Scientist: The target is the DUF1840 domain-containing protein from Saezia sanguinis, and the binder is an 83-residue minibinder.
Target sequence: MTYTFKSQATGDLLMLTKPAQQILELVGKDPSKPGIIDVHEIAGAITALQKAIDAEKNRAKATPEANEAAQADMQEANIPISLEQRAWPFIEMLKAAQSAGKPVVWGV
Starting binder sequence: SFFEKILKKFLKESNEKIKLLFLLFLSYYRFFKKNGGKSEEFFLFFTALYYDFYEEFKDELSEKDKKIAKEIFLNFLKLFLLQ

Structure prediction before any mutation:
């Protein structure tokens, strides 16, 4: 199952359910319902995603020895994917929508 | 074209998840082409997309499907490397 994010500024962005839910929750939206990030909300949405990305990065930096041990264990289990990697295209969509004065919608 | 070759290769596939993977990669490829993107950003994101697809659907994929999914991923990566 996927989400389709739409904006007149870009084109449609198709996203897997789990990443889409994570991103929408971070921007303060309910992923279970159709929704909108209106033009006046876009700056806040970008800030919320950047803050979450920075918080993830700072957690790793704050405990280097613990982080190295966790990375070794995760290398054995599999490679972790960062929020920054997952969110990058959605952030680019938000930036383009902001510049064009257009909203981002989904579920429609 | 390149996309027609990929689609034709997988036309006999009955697994809806493989079709979904192809549409996902195509959607993001089109998005990167329209809105700009660098090879590093493309590589990192497509790796994330491939990982997330695999983790969500791995129990629904045969070994043949897993090979096809890897081929789709590698073919899209080659597309950007040849650009």
């Amino acid at each position: 199952m996927t989400y389709t994010f739409k904006s007149q500024a870009t084109g449609d962005l198709l996203m897997l359910t789990k990443p889409a839910q994570q991103i929408l929750e971070l921007v303060g939206k309910d992923p279970s319902k159709p929704g909108i990030i209106d033009v006046h909300e876009i700056a806040g949405a970008i800030t919320a995603l950047q803050k979450a990305i920075d918080a993830e990065k700072n957690r790793a930096k704050a405990t280097p020895e613990a982080n190295e041990a966790a990375q070794a264990d995760m290398q054995e289990a599999n490679i972790p994917i960062s929020l920054e990697q997952r969110a990058w295209p959605f952030i680019e969509m938000l930036k383009a929508a902001q510049s064009a004065g257009k909203p981002v919608v989904w579920g429609v | 074209s390149f996309f027609e070759k990929i689609l034709k290769k997988f036309l006999k596939e009955s697994n809806e998840k493989i079709k979904l993977l192809f549409l996902l990669f195509l959607s993001y490829y089109r998005f990167f082409k329209k809105n700009g993107g660098k090879s590093e950003e493309f590589f990192l994101f497509f790796t994330a997309l491939y990982y997330d697809f695999y983790e969500e659907f791995k129990d629904e994929l045969s070994e043949k499907d897993k090979k096809i999914a890897k081929e789709i991923f590698l073919n899209f990566l080659k597309l950007f490397l040849l650009q």

Colleague: No binding has been measured for anything discussed here; the structures and the outcomes are all computed predictions.

Scientist: The starting sequence is the first baseline. Take F31I + E41S + F57Y, with F31 in the binder's helix 2 and the other two in its helix 3. Does the trio tighten or loosen the modelled complex?

Colleague: It tightens the complex, by a large predicted margin, and becomes the new baseline. F31 lies against the target's T10, L13, P89, E92 and M93; I31 keeps only T10, L13 and E92. S41 gives up E41's contact with W88. Y57, however, hydrogen-bonds to the backbone of M1, which F57 only grazes. The hydroxyl that tyrosine adds plausibly helps, but three replacements arrive together, so none can claim the gain.

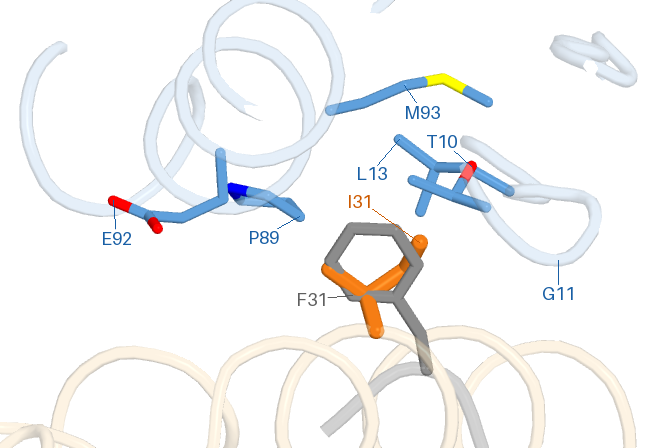
Close-up of F31I, with the old side chain in gray, the new one in orange and the target's T10, G11, L13, P89, E92 and M93 in blue. Only one of the repeated predictions is pictured each time, with dashes for its possible hydrogen bonds; the description keeps to bonds found in a majority of the models.

Scientist: Next, L20P + L44F + Y54F: L20 is in helix 2, the others in helix 3. Good idea or bad idea for binding?

Colleague: Bad idea; predicted binding drops sharply, and the baseline stays. In the baseline, L20 rests on the target's T2, L44 makes a hydrogen bond to Q85 through its own backbone, and Y54 touches nothing on the target. With the replacements, the model can't place the binder reliably, so there are no new contacts to read. Proline fits poorly inside a helix, which may be part of the trouble.

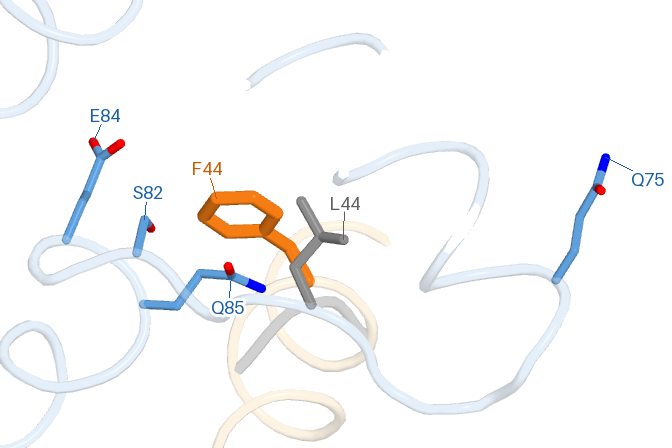
Close-up of L44F, with the target's Q75, S82, E84 and Q85.

Scientist: Y54M alone, then, in helix 3. Would that design bind better or worse than the baseline?

Colleague: Neither; it is predicted to bind about the same, and the baseline stays. Y54 has no lasting contact with the target, and neither does M54. With nothing gained or lost at the interface, a flat result is unsurprising.

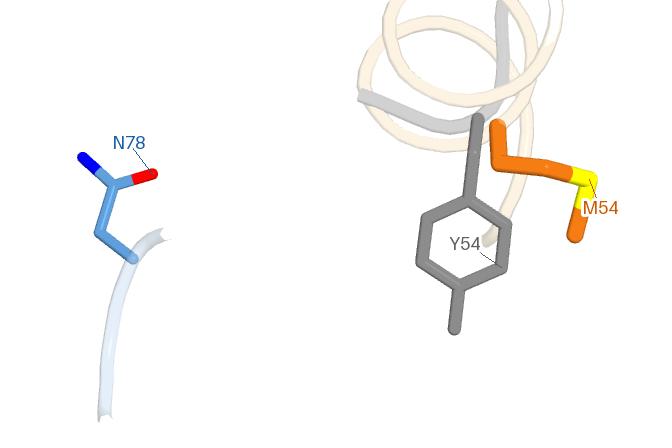
Close-up of Y54M, with the target's N78.

Scientist: Does L24G + D52Y + Y57L improve binding? L24 is in helix 2, D52 and Y57 in helix 3.

Colleague: No, it is predicted to make binding much worse, so the baseline stays. L24 covers the target's L14, M15 and L16, D52 forms a salt bridge with R86, and Y57 holds its hydrogen bond to M1's backbone. The modelled complex loses its definition once all three change. An uncharged tyrosine can't replace the salt bridge, a likely contributor, though the design doesn't separate the three effects.

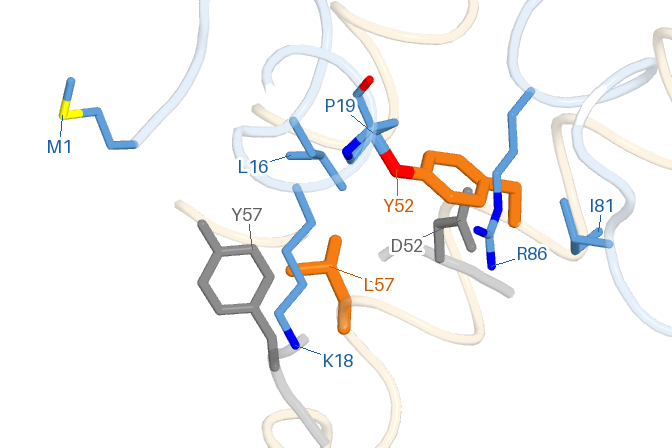
Close-up of D52Y and Y57L, with the target's M1, L16, K18, P19, I81 and R86.

Scientist: Would you call Y28D + F32Y + L44R a gain or a loss? The first two sit in helix 2, the last in helix 3.

Colleague: Seemingly a loss: binding is predicted to be worse, and the baseline stays. Y28 lies on the target's L13 and P89; D28 keeps only P89. F32 sits against W88, and Y32 loses it. R44 retains the backbone hydrogen bond to Q85 and adds side-chain packing there, yet the design still falls short. Aspartate's charge probably suits the L13 and P89 surface less well than tyrosine's ring.

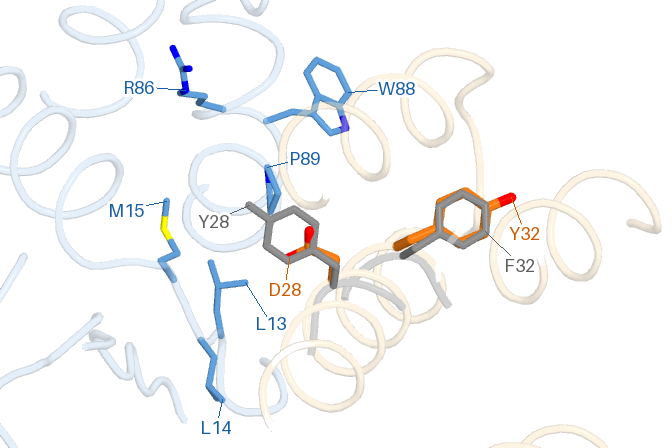
Close-up of Y28D and F32Y, with the target's L13, L14, M15, R86, W88 and P89.

Scientist: L20I + L44A + L49K, one replacement in helix 2 and two in helix 3. Does it tighten or loosen the complex?

Colleague: It loosens it, and the predicted loss is large; the baseline stays. L20 meets the target's T2, L49 meets L16, and L44 supplies the backbone hydrogen bond to Q85. The model offers no trustworthy arrangement for the new side chains. The likeliest problem is L49K, which brings a positive charge to a spot where leucine meets leucine, but that remains an inference from a mixed design.

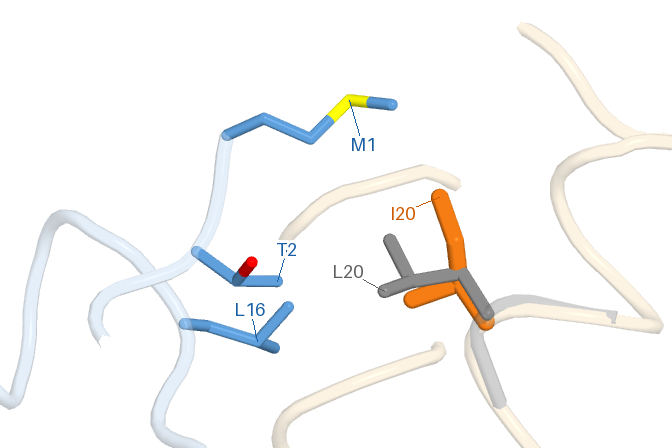
Close-up of L20I, with the target's M1, T2 and L16.

Scientist: L23A, a single replacement in helix 2. Good idea or bad idea?

Colleague: Neither, really; predicted binding holds steady, and the baseline stays. L23 only brushes the target's L14, and A23 does the same. K34 picks up a hydrogen bond to the backbone of A9, with no visible benefit. Trimming a side chain that does so little at the interface would be expected to cost little.

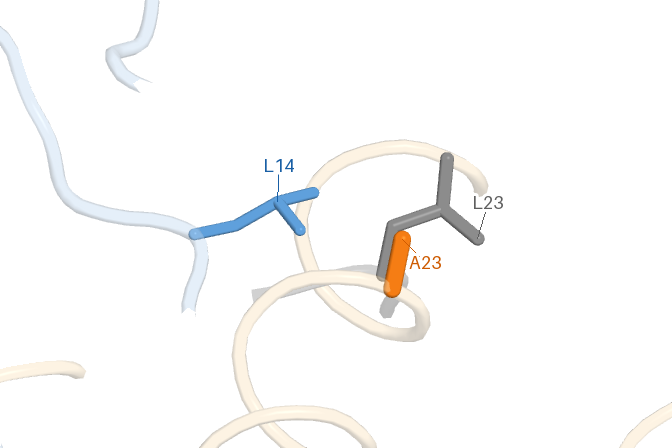
Close-up of L23A, with the target's L14.

Scientist: How about L23I + Y28W + A48Y, two in helix 2 and one in helix 3? Better or worse than the baseline?

Colleague: Much worse, according to the prediction, and the baseline stays. L23 is marginal, but Y28 covers the target's L13 and P89, and A48 nestles against I81 and Q85. The new complex can't be modelled with confidence. Tryptophan is larger than tyrosine, and tyrosine far larger than alanine, so crowding is a reasonable suspicion at 28, at 48 or at both.

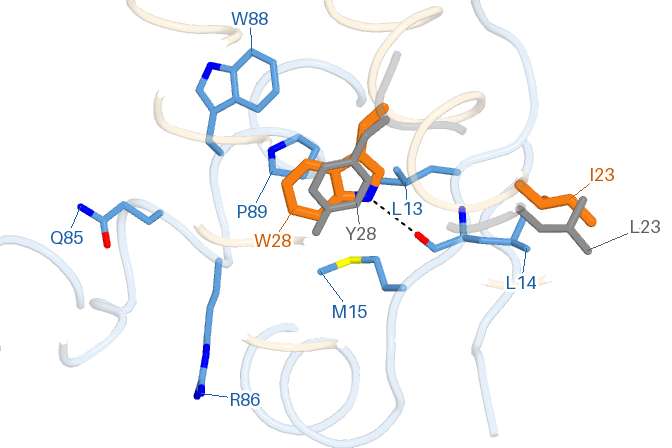
Close-up of Y28W and L23I, with the target's L13, L14, M15, Q85, R86, W88 and P89.

Scientist: Does S27I + Y51I + D52A improve binding? S27 is in helix 2, the other two in helix 3.

Colleague: No; binding is predicted to become much worse, and the baseline stays. S27 hydrogen-bonds to the backbone of the target's L14 and also touches L13, Y51 lies on I81, and D52 is paired with R86. No dependable pose emerges for the replacements. Isoleucine can't make S27's hydrogen bond and alanine can't make D52's salt bridge, so lost polar contacts probably matter, in unknown proportions.

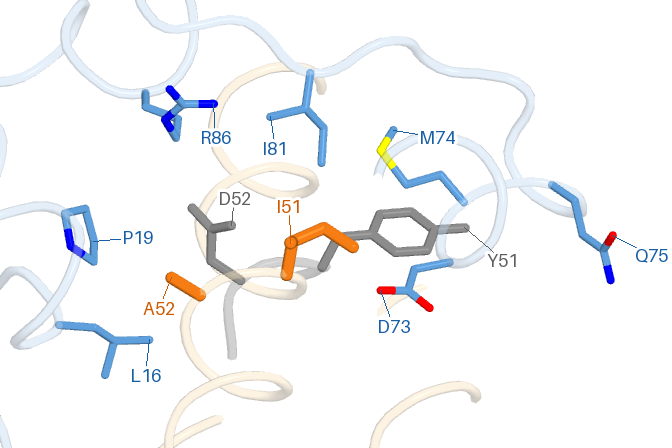
Close-up of Y51I and D52A, with the target's L16, P19, D73, M74, Q75, I81 and R86.

Scientist: F45A on its own, in helix 3: a gain or a loss, in your view?

Colleague: Seemingly a gain. Binding is predicted to improve, and F45A joins the baseline. F45 packs against the target's Q85 and W88, while A45 settles on P89. Around it, F42 takes up contact with W88 as F32 lets go. The small alanine may leave neighbouring side chains more room near W88. Since this is the only replacement, the predicted improvement belongs to it.

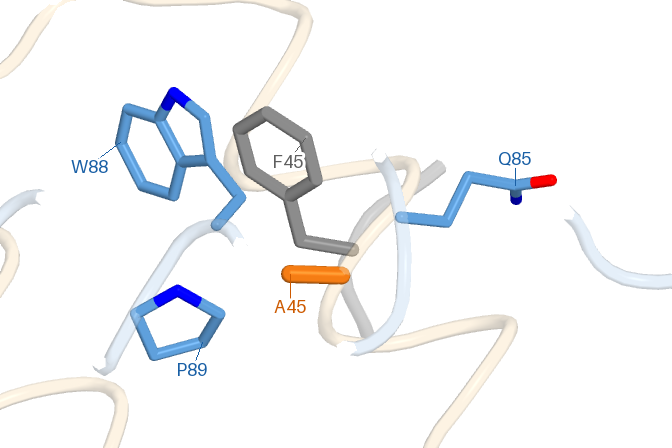
Close-up of F45A, with the target's Q85, W88 and P89.

Scientist: With A45 in place, does L23R + N75S + L81A tighten or loosen the complex? L23 is in helix 2, the others in helix 4.

Colleague: Neither; the predicted strength is about unchanged, and the baseline stays. R23 grazes the target's L14 just as L23 does, and positions 75 and 81 are clear of the target before and after. Y51 gains a contact with I79, without apparent effect. Replacements this far from the main contacts would be expected to change little.

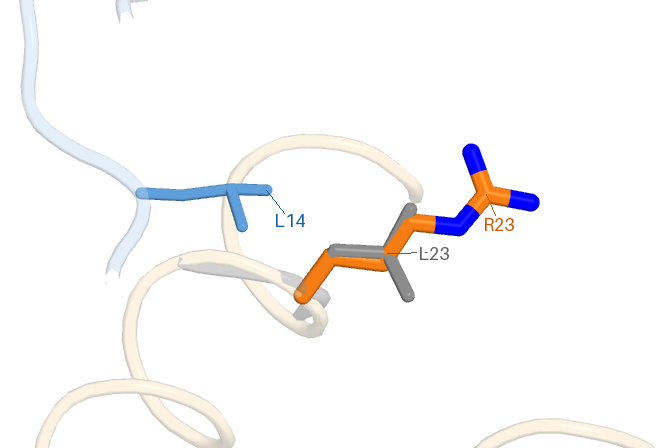
Close-up of L23R, with the target's L14.

Scientist: S14D + E16P + T47E: a loop residue, one near the start of helix 2, and one in helix 3. Good idea or bad idea?

Colleague: Good idea; predicted affinity rises, and all three enter the baseline. T47 makes no steady contact, whereas E47 hydrogen-bonds to the target's Q85 and packs on I81. Glutamate's longer, polar side chain is a plausible reason for that new reach. Positions 14 and 16 don't touch the target in either version, so the contacts can't say whether they contribute. The credit stays shared.

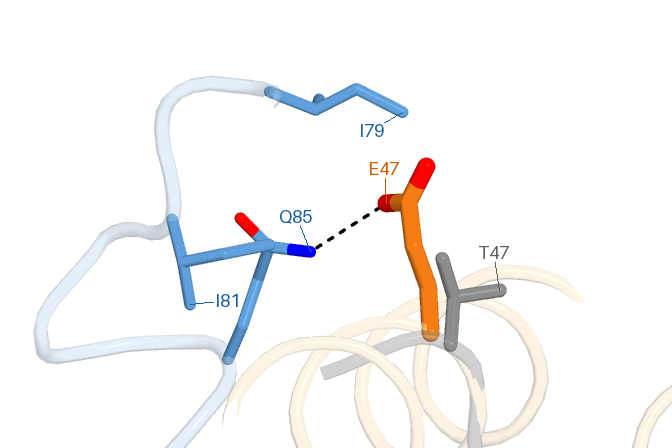
Close-up of T47E, with the target's I79, I81 and Q85.

Scientist: Would Y28R + S41D + Y51K bind better or worse than this baseline? Y28 is in helix 2, the other two in helix 3.

Colleague: Worse, the model predicts, so the baseline stays. R28 keeps the target's L13 and P89 and gains a hydrogen bond to L14's backbone. D41 keeps W88 and adds a hydrogen bond to it. K51 holds I81 but loses Y51's hydrogen bond to N78, and N35 loses its packing on E92. The new polar contacts evidently don't compensate; giving up two aromatic rings may be part of the cost.

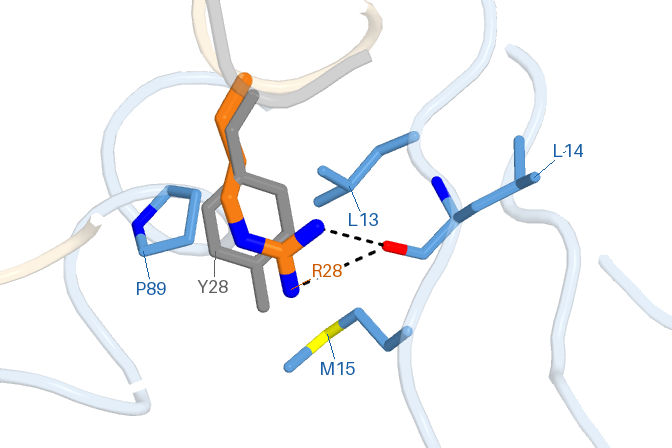
Close-up of Y28R, with the target's L13, L14, M15 and P89.

Scientist: S41E by itself, in helix 3, puts back the starting residue. Does it improve binding?

Colleague: No, it's predicted to be roughly neutral, and the baseline stays. S41 and E41 both pack on the target's W88, which fits the flat outcome. N35 loses its packing on E92, apparently at little cost.

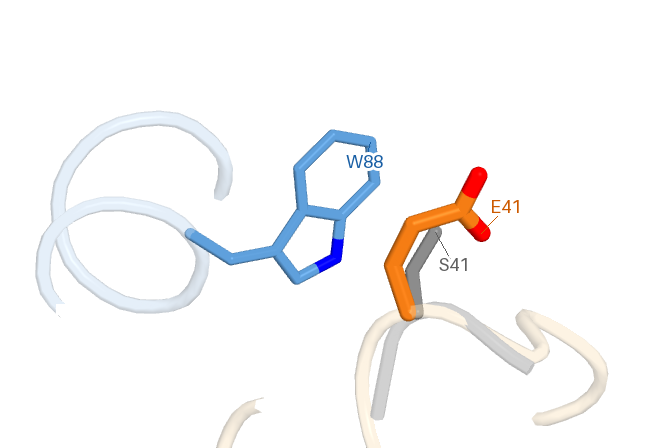
Close-up of S41E, with the target's W88.

Scientist: L24F + S27K + Y51R, two in helix 2 and one in helix 3. A gain or a loss?

Colleague: Seemingly a loss, and a large one by prediction; the baseline stays. F24 keeps all of L24's contacts: the target's T2, L14, M15 and L16. K27 reaches D12 and still touches L14, but drops L13 and the hydrogen bond to L14's backbone. R51 trades the hydrogen bond to N78 for one to I79's backbone. The loss of serine's hydrogen bond is a likely factor, though not an isolated one.

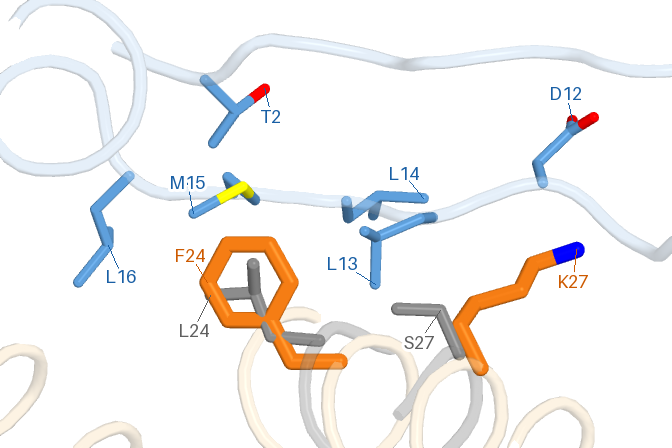
Close-up of L24F and S27K, with the target's T2, D12, L13, L14, M15 and L16.

Scientist: S41I + F42M + L49F, all in helix 3. Does the trio tighten or loosen the complex?

Colleague: It loosens the complex, with a large predicted drop, and the baseline stays. I41 still packs on the target's W88 and F49 still packs on L16, but M42 loses the W88 contact that F42 makes. Methionine has no aromatic ring to offer the tryptophan, which may explain some of the damage. The surviving contacts don't explain the rest.

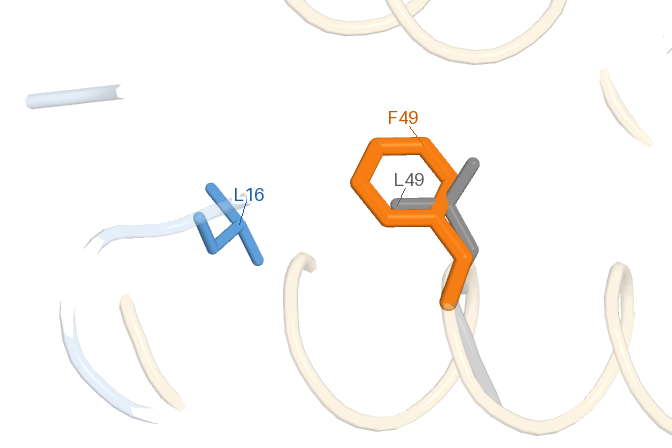
Close-up of L49F, with the target's L16.

Scientist: F53L alone, also in helix 3. Good idea or bad idea?

Colleague: Bad idea; predicted binding drops, and the baseline stays. Both F53 and L53 pack on the target's L16, while E47 loses its packing on I81. Leucine is smaller and has no ring, so it may fill the space less well. Here the loss can be assigned to a single replacement.

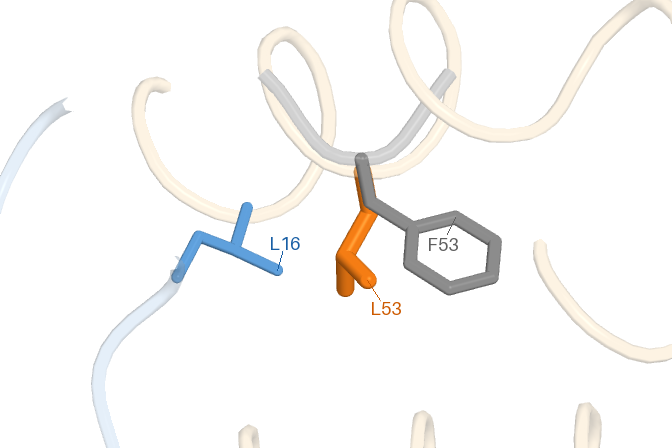
Close-up of F53L, with the target's L16.

Scientist: And A45G + F53L + Y57W, again all in helix 3: better or worse than the baseline?

Colleague: Worse, by prediction, so the baseline stays. G45 hardly reaches the target's Q85 and W88, where A45 packs on W88. L53 still meets L16. W57 packs on M1 but loses Y57's hydrogen bond to its backbone. F53L is already predicted to hurt alone, so it may account for part of this; the shares of the other two are unresolved.

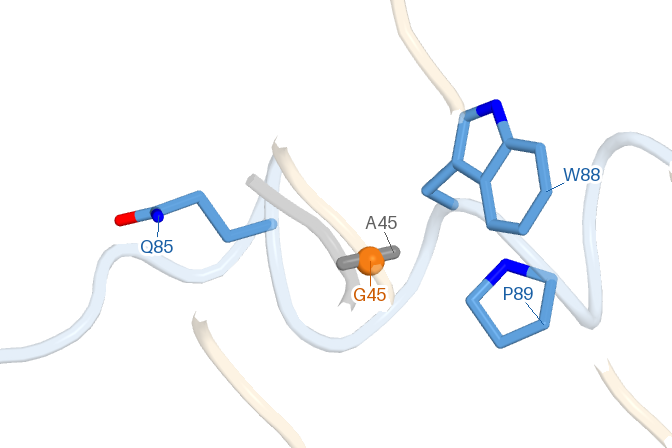
Close-up of A45G, with the target's Q85, W88 and P89.

Scientist: Which design finishes as the best?

Colleague: The one carrying F31I + E41S + F57Y, then F45A, then S14D + E16P + T47E. It is predicted to bind far better than the starting design.
Final binder sequence: SFFEKILKKFLKEDNPKIKLLFLLFLSYYRIFKKNGGKSESFFLAFEALYYDFYEEYKDELSEKDKKIAKEIFLNFLKLFLLQ

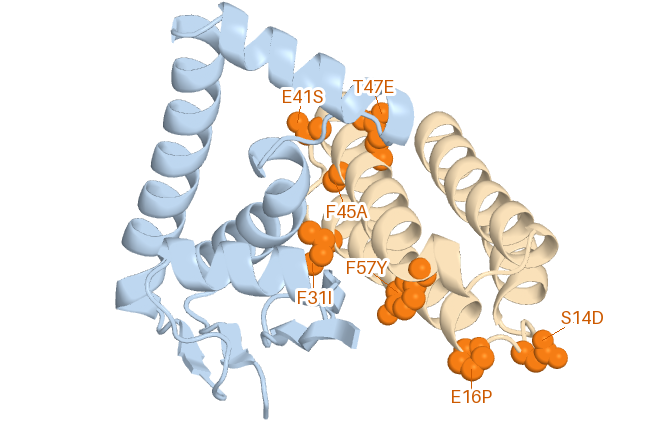
The whole final complex, with the target in pale blue, the binder in pale orange and the side chains that differ from the start as orange spheres.

Scientist: So what does this target want from a binder?

Colleague: The predictions favor two binder helices, 2 and 3, that combine greasy packing with a few well-placed polar contacts. For the target's T2 and L14 to L16, they favor keeping leucines at 20, 24 and 49 and phenylalanine at 53. Only the case for F53 rests on a single replacement.

At 27, a small serine that hydrogen-bonds to L14's backbone looks best; isoleucine and lysine both appear in much weaker designs. At 28, tyrosine suits L13 and P89, and every design with aspartate, arginine or tryptophan there does worse, always in company.

Near W88, alanine at 45 is favored over phenylalanine, and F42 seems worth keeping. Position 41 is tolerant: serine and glutamate come out about equal.

For R86, keep the negative charge of D52; both designs without it fall far behind. Glutamate at 47 and tyrosine at 51 add contacts around Q85, N78 and I81, and tyrosine at 57 reaches M1's backbone. Their individual worth is still unproven, because each was only ever changed alongside others.

What to avoid, then, is charge against the leucine-rich strand, extra bulk at 28 or 48, and the loss of D52. Positions 23 and 54 have little contact with the target and look free to vary, at least for the modest changes L23A and Y54M.